# Side-chain changes in a nanobody against a DUF4325 protein

The target was a DUF4325 domain-containing protein from Methanospirillum.

Target sequence: MNIKVITLTGEHCISVDDGQKIFDLVHPLLEKGEDVTLDFTDIHICASPFFNTAIGQLLRDIPIEQLQGHLKFVNLSPYGNQVAKKVISNAKEYYTNPNLQKAIDDTLLGIAESA

Starting nanobody, numbered sequentially along the chain: QVQLQESGGGLVQPGGSLRLSCAASGRILSIPAVSWFRQAPGKEREFVAVADFDLDYTFYADSVQGRFTVSRDDAKNTVYLQMNSLKPEDTAVYYCAITVAVTRGRLEQYWGQGTQVTVSS

Predicted complex (target, then binder):
């Protein structure tokens, strides 16, 4: 399935809300094993909150190998590529490293108990 | 709940400088990103800048490139927009939009109420 990102987000891919729109569309398709292409034509600005929400979240329950096999980005600017690569690398490390995941979760649990 | 306090606006002469602040309080693990927008009377909201602090990467609208700088003070959970060489066309209400990490892998975005900047000749 080919998705023109600008039709969902407008010309800026910087917000959590816009990232969630992409995630909600892409996640069920990838769970079914369908191929998804995100087309970033005319997107001029990208930031990590968008990519963390749209793509990083997928690694919570979709293995990286499935993502690499079925999810493609086209027409992403060089800047957007740098952002996407870093976001995916960080998410991969977080979701495949139980010790890091536990350390972060323990910190958040400590905050919740203090409330 | 995260709350934002914006400050630093006001009236300034052309060529002058202002520093806008957007301070966050509440349950915040980190502030990985901020964006700034502005809206002049009778015009649509305009993108000004975005800073991705996790990637140490910042992008500015062409109209402000070289004059504006975004920064962060982690100890105070505060982000800044330093505005130099101000021009009358920079007159607008400025909004910060911060992205916070609240819980494990969860990002939330919060908008400030707006700060008036007026550059009068």
């Amino acid at each position: 399935m080919n998705i023109k990102v600008i039709t969902l987000t407008g010309e800026h891919c910087i917000s959590v809300d816009d990232g969630q729109k992409i995630f909600d569309l892409v996640h069920p398709l990838l769970e079914k094993g369908e191929d998804v292409t995100l087309d970033f034509t005319d997107i001029h600005i990208c930031a990590s909150p968008f990519f963390n929400t749209a793509i990083g979240q997928l690694l919570r329950d979709i293995p990286i190998e499935q993502l690499q096999g079925h999810l493609k980005f086209v027409n992403l600017s060089p800047y957007g590529n740098q952002v996407a690569k870093k976001v995916i690398s960080n998410a991969k490390e977080y979701y495949t490293n139980p010790n890091l995941q536990k350390a972060i979760d323990d910190t958040l649990l400590g905050i919740a108990e203090s409330a | 709940q995260v709350q934002l306090q914006e400050s630093g606006g006001g009236l300034v002469q052309p060529g002058g400088s202002l520093r806008l602040s957007c301070a966050a309080s509440g349950r915040i693990l980190s502030i990985p990103a901020v964006s700034w927008f502005r809206q002049a009377p009778g015009k649509e909201r305009e993108f000004v800048a975005v800073a991705d602090f996790d990637l140490d990467y910042t992008f500015y609208a062409d109209s402000v490139q070289g004059r504006f700088t975004v920064s962060r003070d982690d100890a105070k959970n505060t982000v800044y927009l330093q505005m130099n060489s101000l021009k009358p066309e920079d007159t607008a209400v400025y909004y910060c939009a911060i992205t916070v990490a609240v819980t494990r892998g969860r990002l939330e975005q919060y908008w400030g109420q707006g700060t008036q900047v007026t550059v009068s000749s």

Nothing was measured in a laboratory; the structures and the effect of every change were computed predictions.

## A33->N

A33->N, which replaced a methyl group in the binder's CDR1 with a polar amide, was predicted to weaken binding. Neither design could be placed reliably on the target, so no contact explained the loss. The starting nanobody remained the baseline, the design on which each new variant was built.

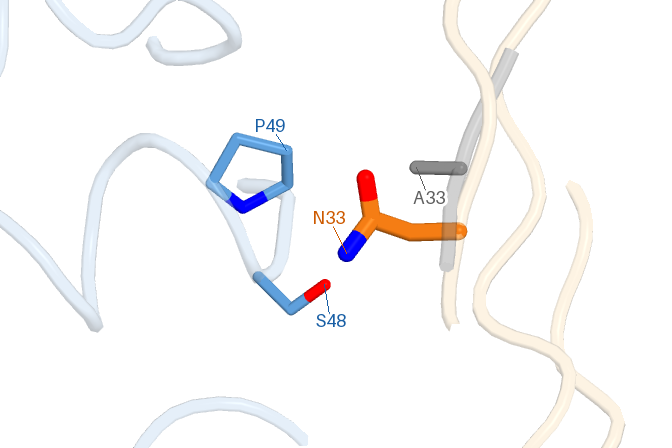
A33->N near target S48 and P49, with the old side chain gray, the new one orange and target residues blue. Only one of the repeated predictions is pictured each time, with dashes for its possible hydrogen bonds; the text follows the consensus of the predictions, so the two can differ.

## L55->W/L107->M

The pair L55->W/L107->M was expected to hurt and was dropped. It put a bulky ring in CDR2 and a flexible chain in CDR3, but the binding geometry stayed uncertain, and neither change could be singled out.

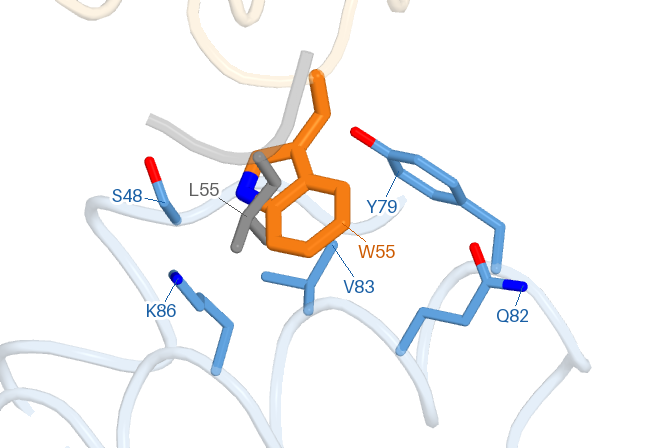
L55->W near target Y79, Q82, V83 and K86.

## L29->K

With L29->K in CDR1, predicted binding weakened, and leucine stayed. A positive charge had replaced a hydrophobic group, though no dependable model showed why that mattered.

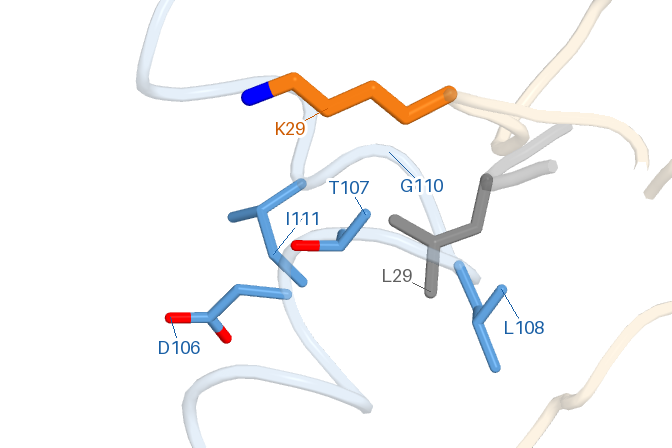
L29->K near target T107, L108 and I111.

## Q109->Y

Q109->Y, exchanging an amide for an aromatic ring in CDR3, was expected to hurt. The complex remained too uncertain to interpret, and glutamine was retained.

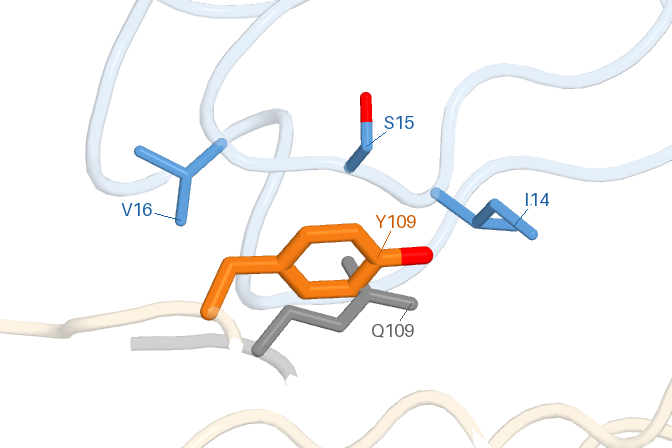
Q109->Y beside target I14, S15 and V16.

## Y57->S

Y57->S in CDR2 was predicted to strengthen binding and entered the baseline. The previously ill-defined complex now had a credible arrangement, with the serine hydrogen-bonded to target Y79. A short polar side chain probably fitted beside that tyrosine more easily than another large ring.

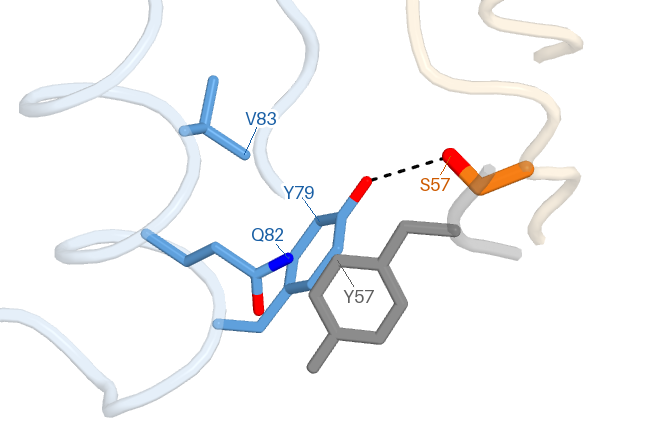
Y57->S beside target Y79, Q82 and V83.

## G105->Y/Q109->R

The CDR3 pair G105->Y/Q109->R left predicted binding about unchanged and was not adopted. The glycine's backbone had hydrogen-bonded to target R60; tyrosine instead lay against target N52, A91, Y94 and Y95 and bonded to the A91 backbone. Arginine still touched target S15 but lacked the glutamine's packing and backbone hydrogen bond at target V16, which binder T99 also left. Gains at one site may have offset losses at the other.

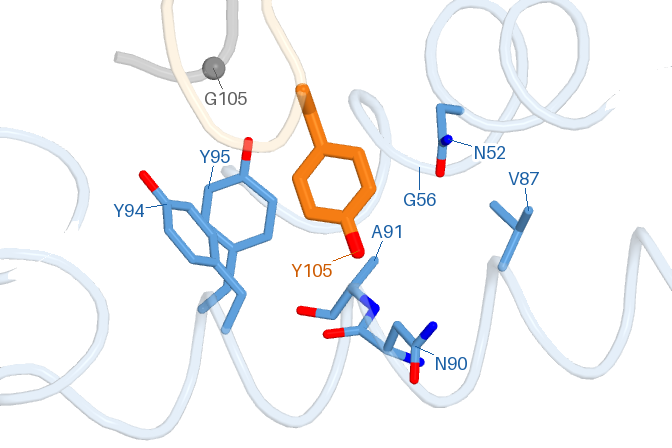
G105->Y among target N52, A91, Y94 and Y95.

## D52->Q/L107->I

D52->Q/L107->I was predicted to weaken binding greatly and was discarded. In the baseline, CDR2's D52 rested against target A47 and S48, hydrogen-bonding to the serine's backbone and side chain, while CDR3's L107 met target N52. The variant had no reliable placement. A longer, neutral glutamine may have spoiled the aspartate's close polar fit, although isoleucine could have contributed.

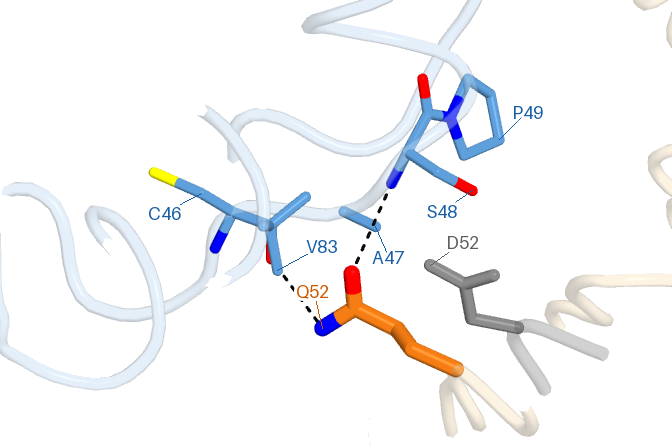
D52->Q near target A47, S48 and P49.

## R104->P

R104->P in CDR3 was expected to hurt, so the baseline stood. Arginine had leaned on target Y94, whereas the proline variant could not be positioned with confidence. Proline restricts the backbone, which may have disfavored the bound shape of this version of the loop.

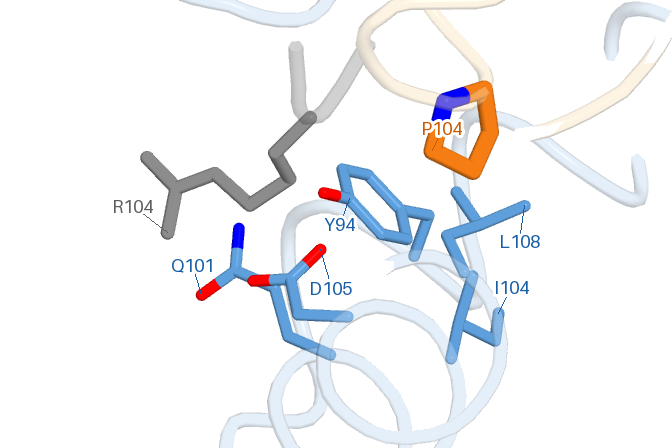
R104->P, overlaid on the earlier design's pose, near target Y94, I104 and L108.

## D54->E/G105->R

Predicted binding strengthened with D54->E/G105->R, and both changes were carried forward. In CDR2, aspartate had only grazed target S48 and N52, and glutamate merely brushed S48. In CDR3, arginine traded the glycine's backbone bond to target R60 for a hydrogen bond to N52 and packing against A91, Y94 and Y95. Its long stem and polar tip plausibly suited this mixed surface, but the pair alone could not assign credit.

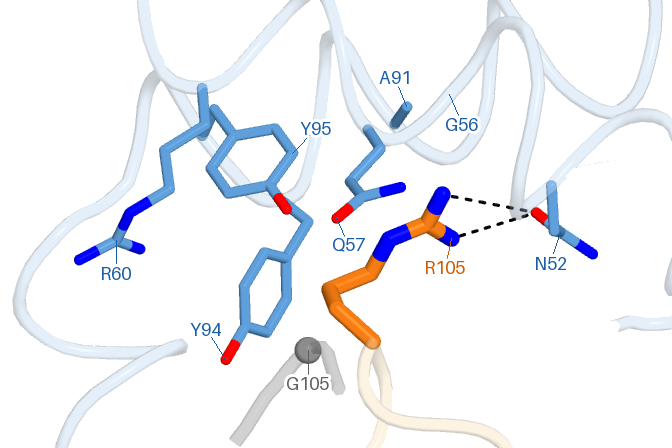
G105->R among target N52, R60, A91, Y94 and Y95.

## A33->I/D52->F/S57->W

A33->I/D52->F/S57->W was expected to hurt severely and was set aside. Binder A33 had touched target P49, while D52 and S57 had hydrogen-bonded to target S48 and Y79, respectively. With larger, more hydrophobic replacements, no trustworthy arrangement emerged. Crowding and lost polar contacts were both plausible causes.

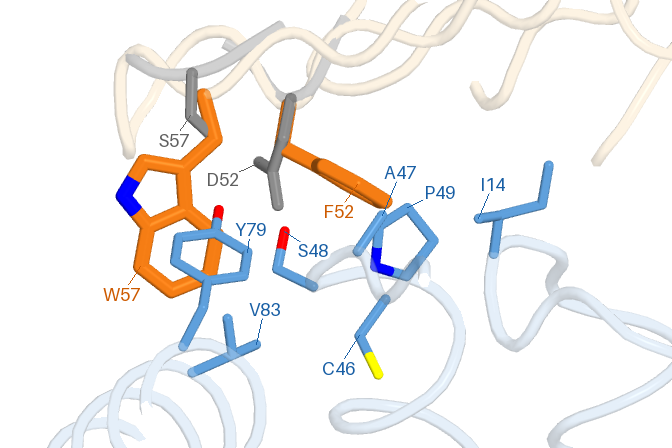
D52->F/S57->W, overlaid on the earlier design's pose, near target A47, S48 and Y79.

## L29->I/S57->F/T99->M

A large drop in predicted binding followed L29->I/S57->F/T99->M, and none was kept. The original residues had contacted target L108, Y79 and P49, respectively; the variant's placement was uncertain. Phenylalanine lacks the serine's hydroxyl for bonding to Y79, making it a suspect, though its effect was not isolated.

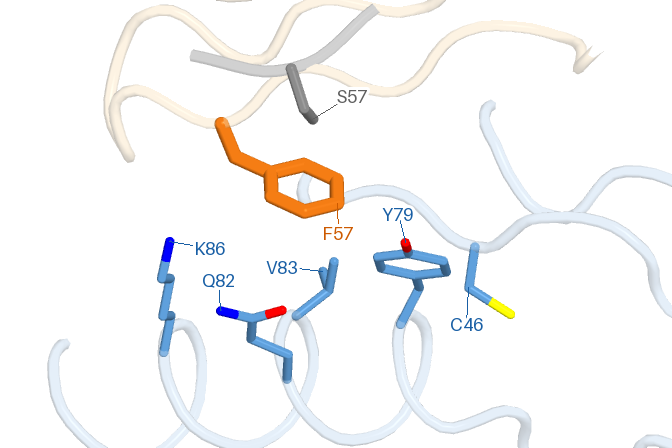
S57->F near target Y79, Q82 and V83.

## L55->M

L55->M in CDR2 was expected to help and joined the baseline. Leucine had packed against target S48, V83 and K86. Methionine kept V83 and K86 and reached Q82 in place of S48, while the backbone of binder E54 gained a hydrogen bond to K86. An unbranched, flexible chain apparently settled more easily along this target helix.

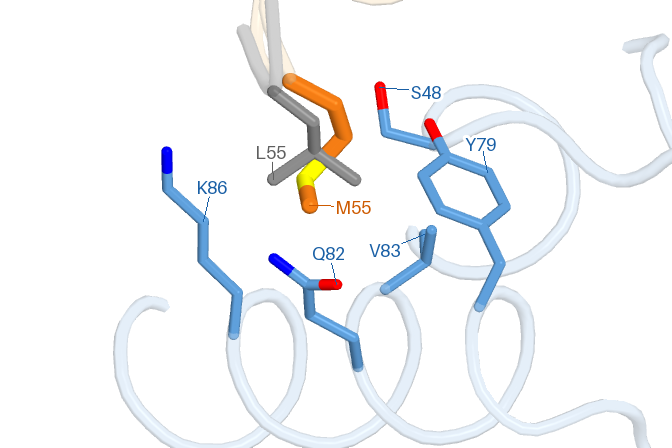
L55->M beside target S48, Q82, V83 and K86.

## M55->Y

M55->Y was predicted to weaken binding, leaving methionine in place. Tyrosine retained target V83 and K86 but exchanged Q82 for S48, and binder E54 lost its backbone bond to K86. This return to the leucine pattern suggested that flexible reach mattered more here than bulk.

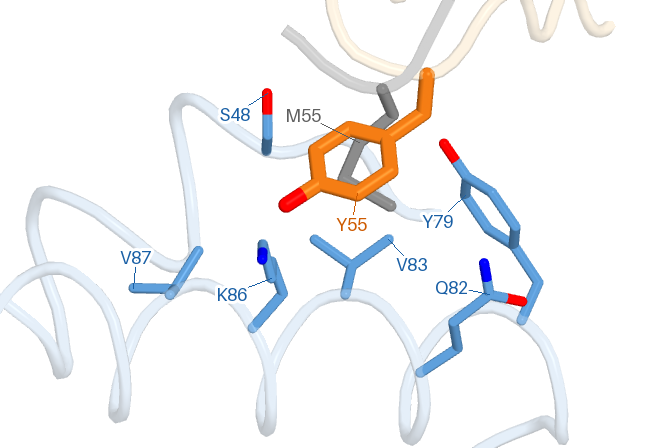
M55->Y beside target S48, Q82, V83 and K86.

## L29->W/T99->Y/R104->P

Together, L29->W/T99->Y/R104->P were predicted to strengthen binding, and the variant became the baseline. In CDR1, tryptophan lay against target L108, where leucine had touched L108 and L109. In CDR3, tyrosine kept the threonine's contact with target P49 and added I14 and S15, while proline kept the arginine's contact with target I104 but lost Y94. Binder E54 gained a hydrogen bond to target N90, and binder Q109 to the backbone of target D17.

The tyrosine's broader coverage was a possible cause, but no change was tested separately on this baseline. Proline, previously unfavorable alone, was either outweighed by its companions or better tolerated in the altered loop.

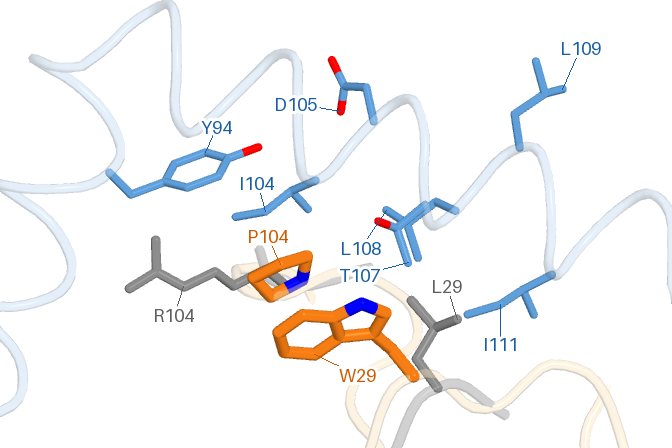
L29->W/R104->P near target Y94, I104, L108 and L109.

## R105->G

The CDR3 reversion R105->G was expected to hurt, and arginine stayed. Glycine only skimmed target R60 and Y95, giving up the hydrogen bond to N52 and the packing across A91, Y94 and Y95. Binder E54 also lost its bond to target N90. New contacts from binder M55 to target Y79 and binder L107 to target N52 evidently did not compensate. This single change supported a role for the arginine itself.

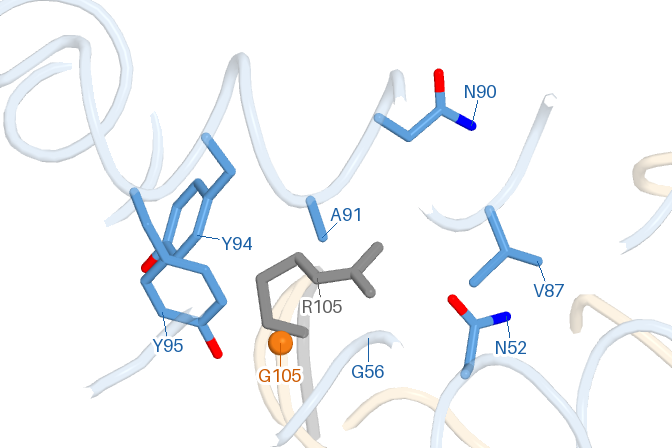
R105->G among target N52, A91, Y94 and Y95.

## D52->M/F59->L/P104->L

D52->M/F59->L/P104->L was predicted to weaken binding sharply and was rejected. In CDR2, methionine still met target A47 and S48 and also reached Y79 and V83, but the aspartate's hydrogen bonds vanished, as did those from binder E54 to target S48 and N52. Binder L59 preserved contact with target I45 and Y79, whereas L104 in CDR3 left target I104 for glancing contacts nearby. Extra packing seemed a poor substitute for the polar network, although the changes were not separated.

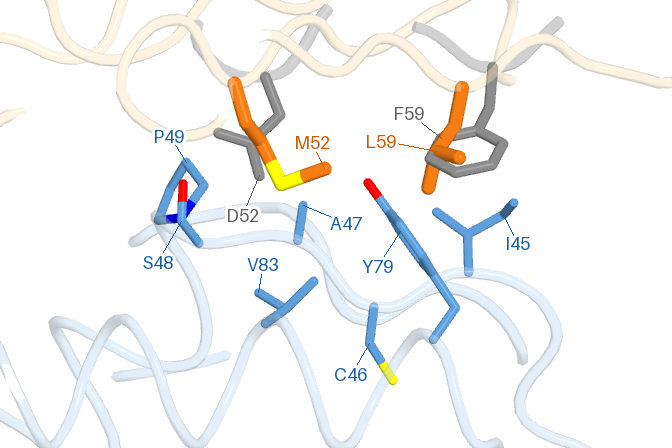
D52->M/F59->L near target I45, A47, S48 and Y79.

## S57->Y

Restoring CDR2's tyrosine with S57->Y was expected to hurt, so serine was retained. The ring packed against target I45 and Y79 but lacked the serine's hydrogen bond to Y79. Binder V50 and M55 gained contacts, yet framework F47 lost target I45, and binder E54 lost its packing with target S48 and bond to N52. The larger residue probably disturbed the surrounding fit.

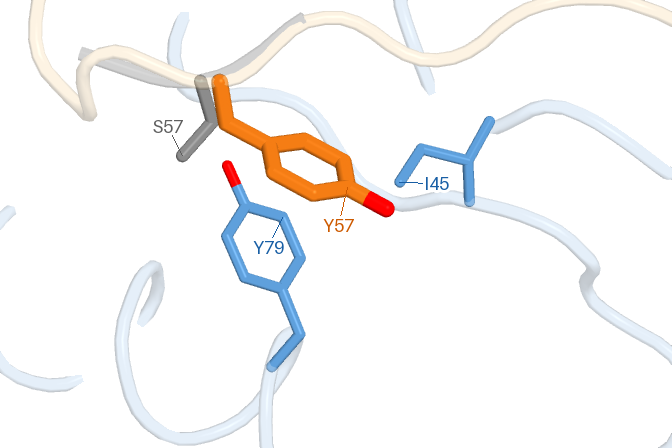
S57->Y beside target I45 and Y79.

## The resulting design

The best design carried L29->W/D54->E/L55->M/Y57->S/T99->Y/R104->P/G105->R. It was predicted to bind far more strongly than the starting nanobody, through a confidently modelled interface.

Final sequence: QVQLQESGGGLVQPGGSLRLSCAASGRIWSIPAVSWFRQAPGKEREFVAVADFEMDSTFYADSVQGRFTVSRDDAKNTVYLQMNSLKPEDTAVYYCAIYVAVTPRRLEQYWGQGTQVTVSS

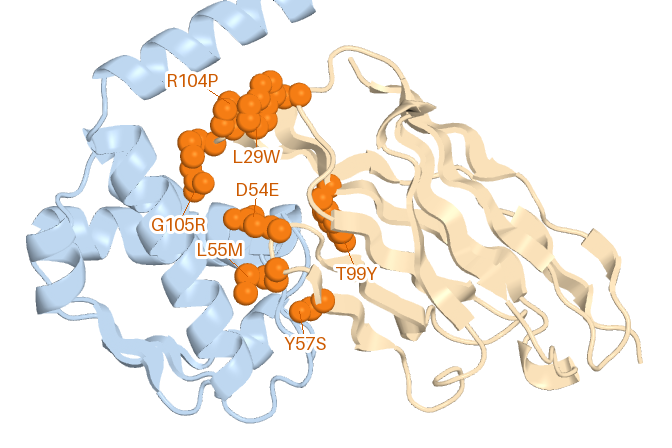
The whole final complex, with the target pale blue, the binder pale orange and side chains that differ from the start as orange spheres.

## What the predictions favored

In CDR2, the predictions favored a polar core: D52 hydrogen-bonded to target S48, E54 to target S48, N52, K86 and N90, and a small S57 to target Y79. Around it, flexible M55 followed target Q82, V83 and K86, while binder F47 and F59 covered target I45.

In CDR3, they favored a long, polar-tipped R105 against target N52, A91, Y94 and Y95, and the Q109 amide at the backbone of target V16 and D17. Aromatic Y99 over target I14, S15 and P49, compact P104 on target I104, and CDR1's W29 on target L108 were supported only as a group.

The predictions disfavored aromatic rings at binder positions 55 and 57, glycine at 105, and every combination that replaced D52. Added bulk tended to fare poorly where it cost the hydrogen bonds of CDR2.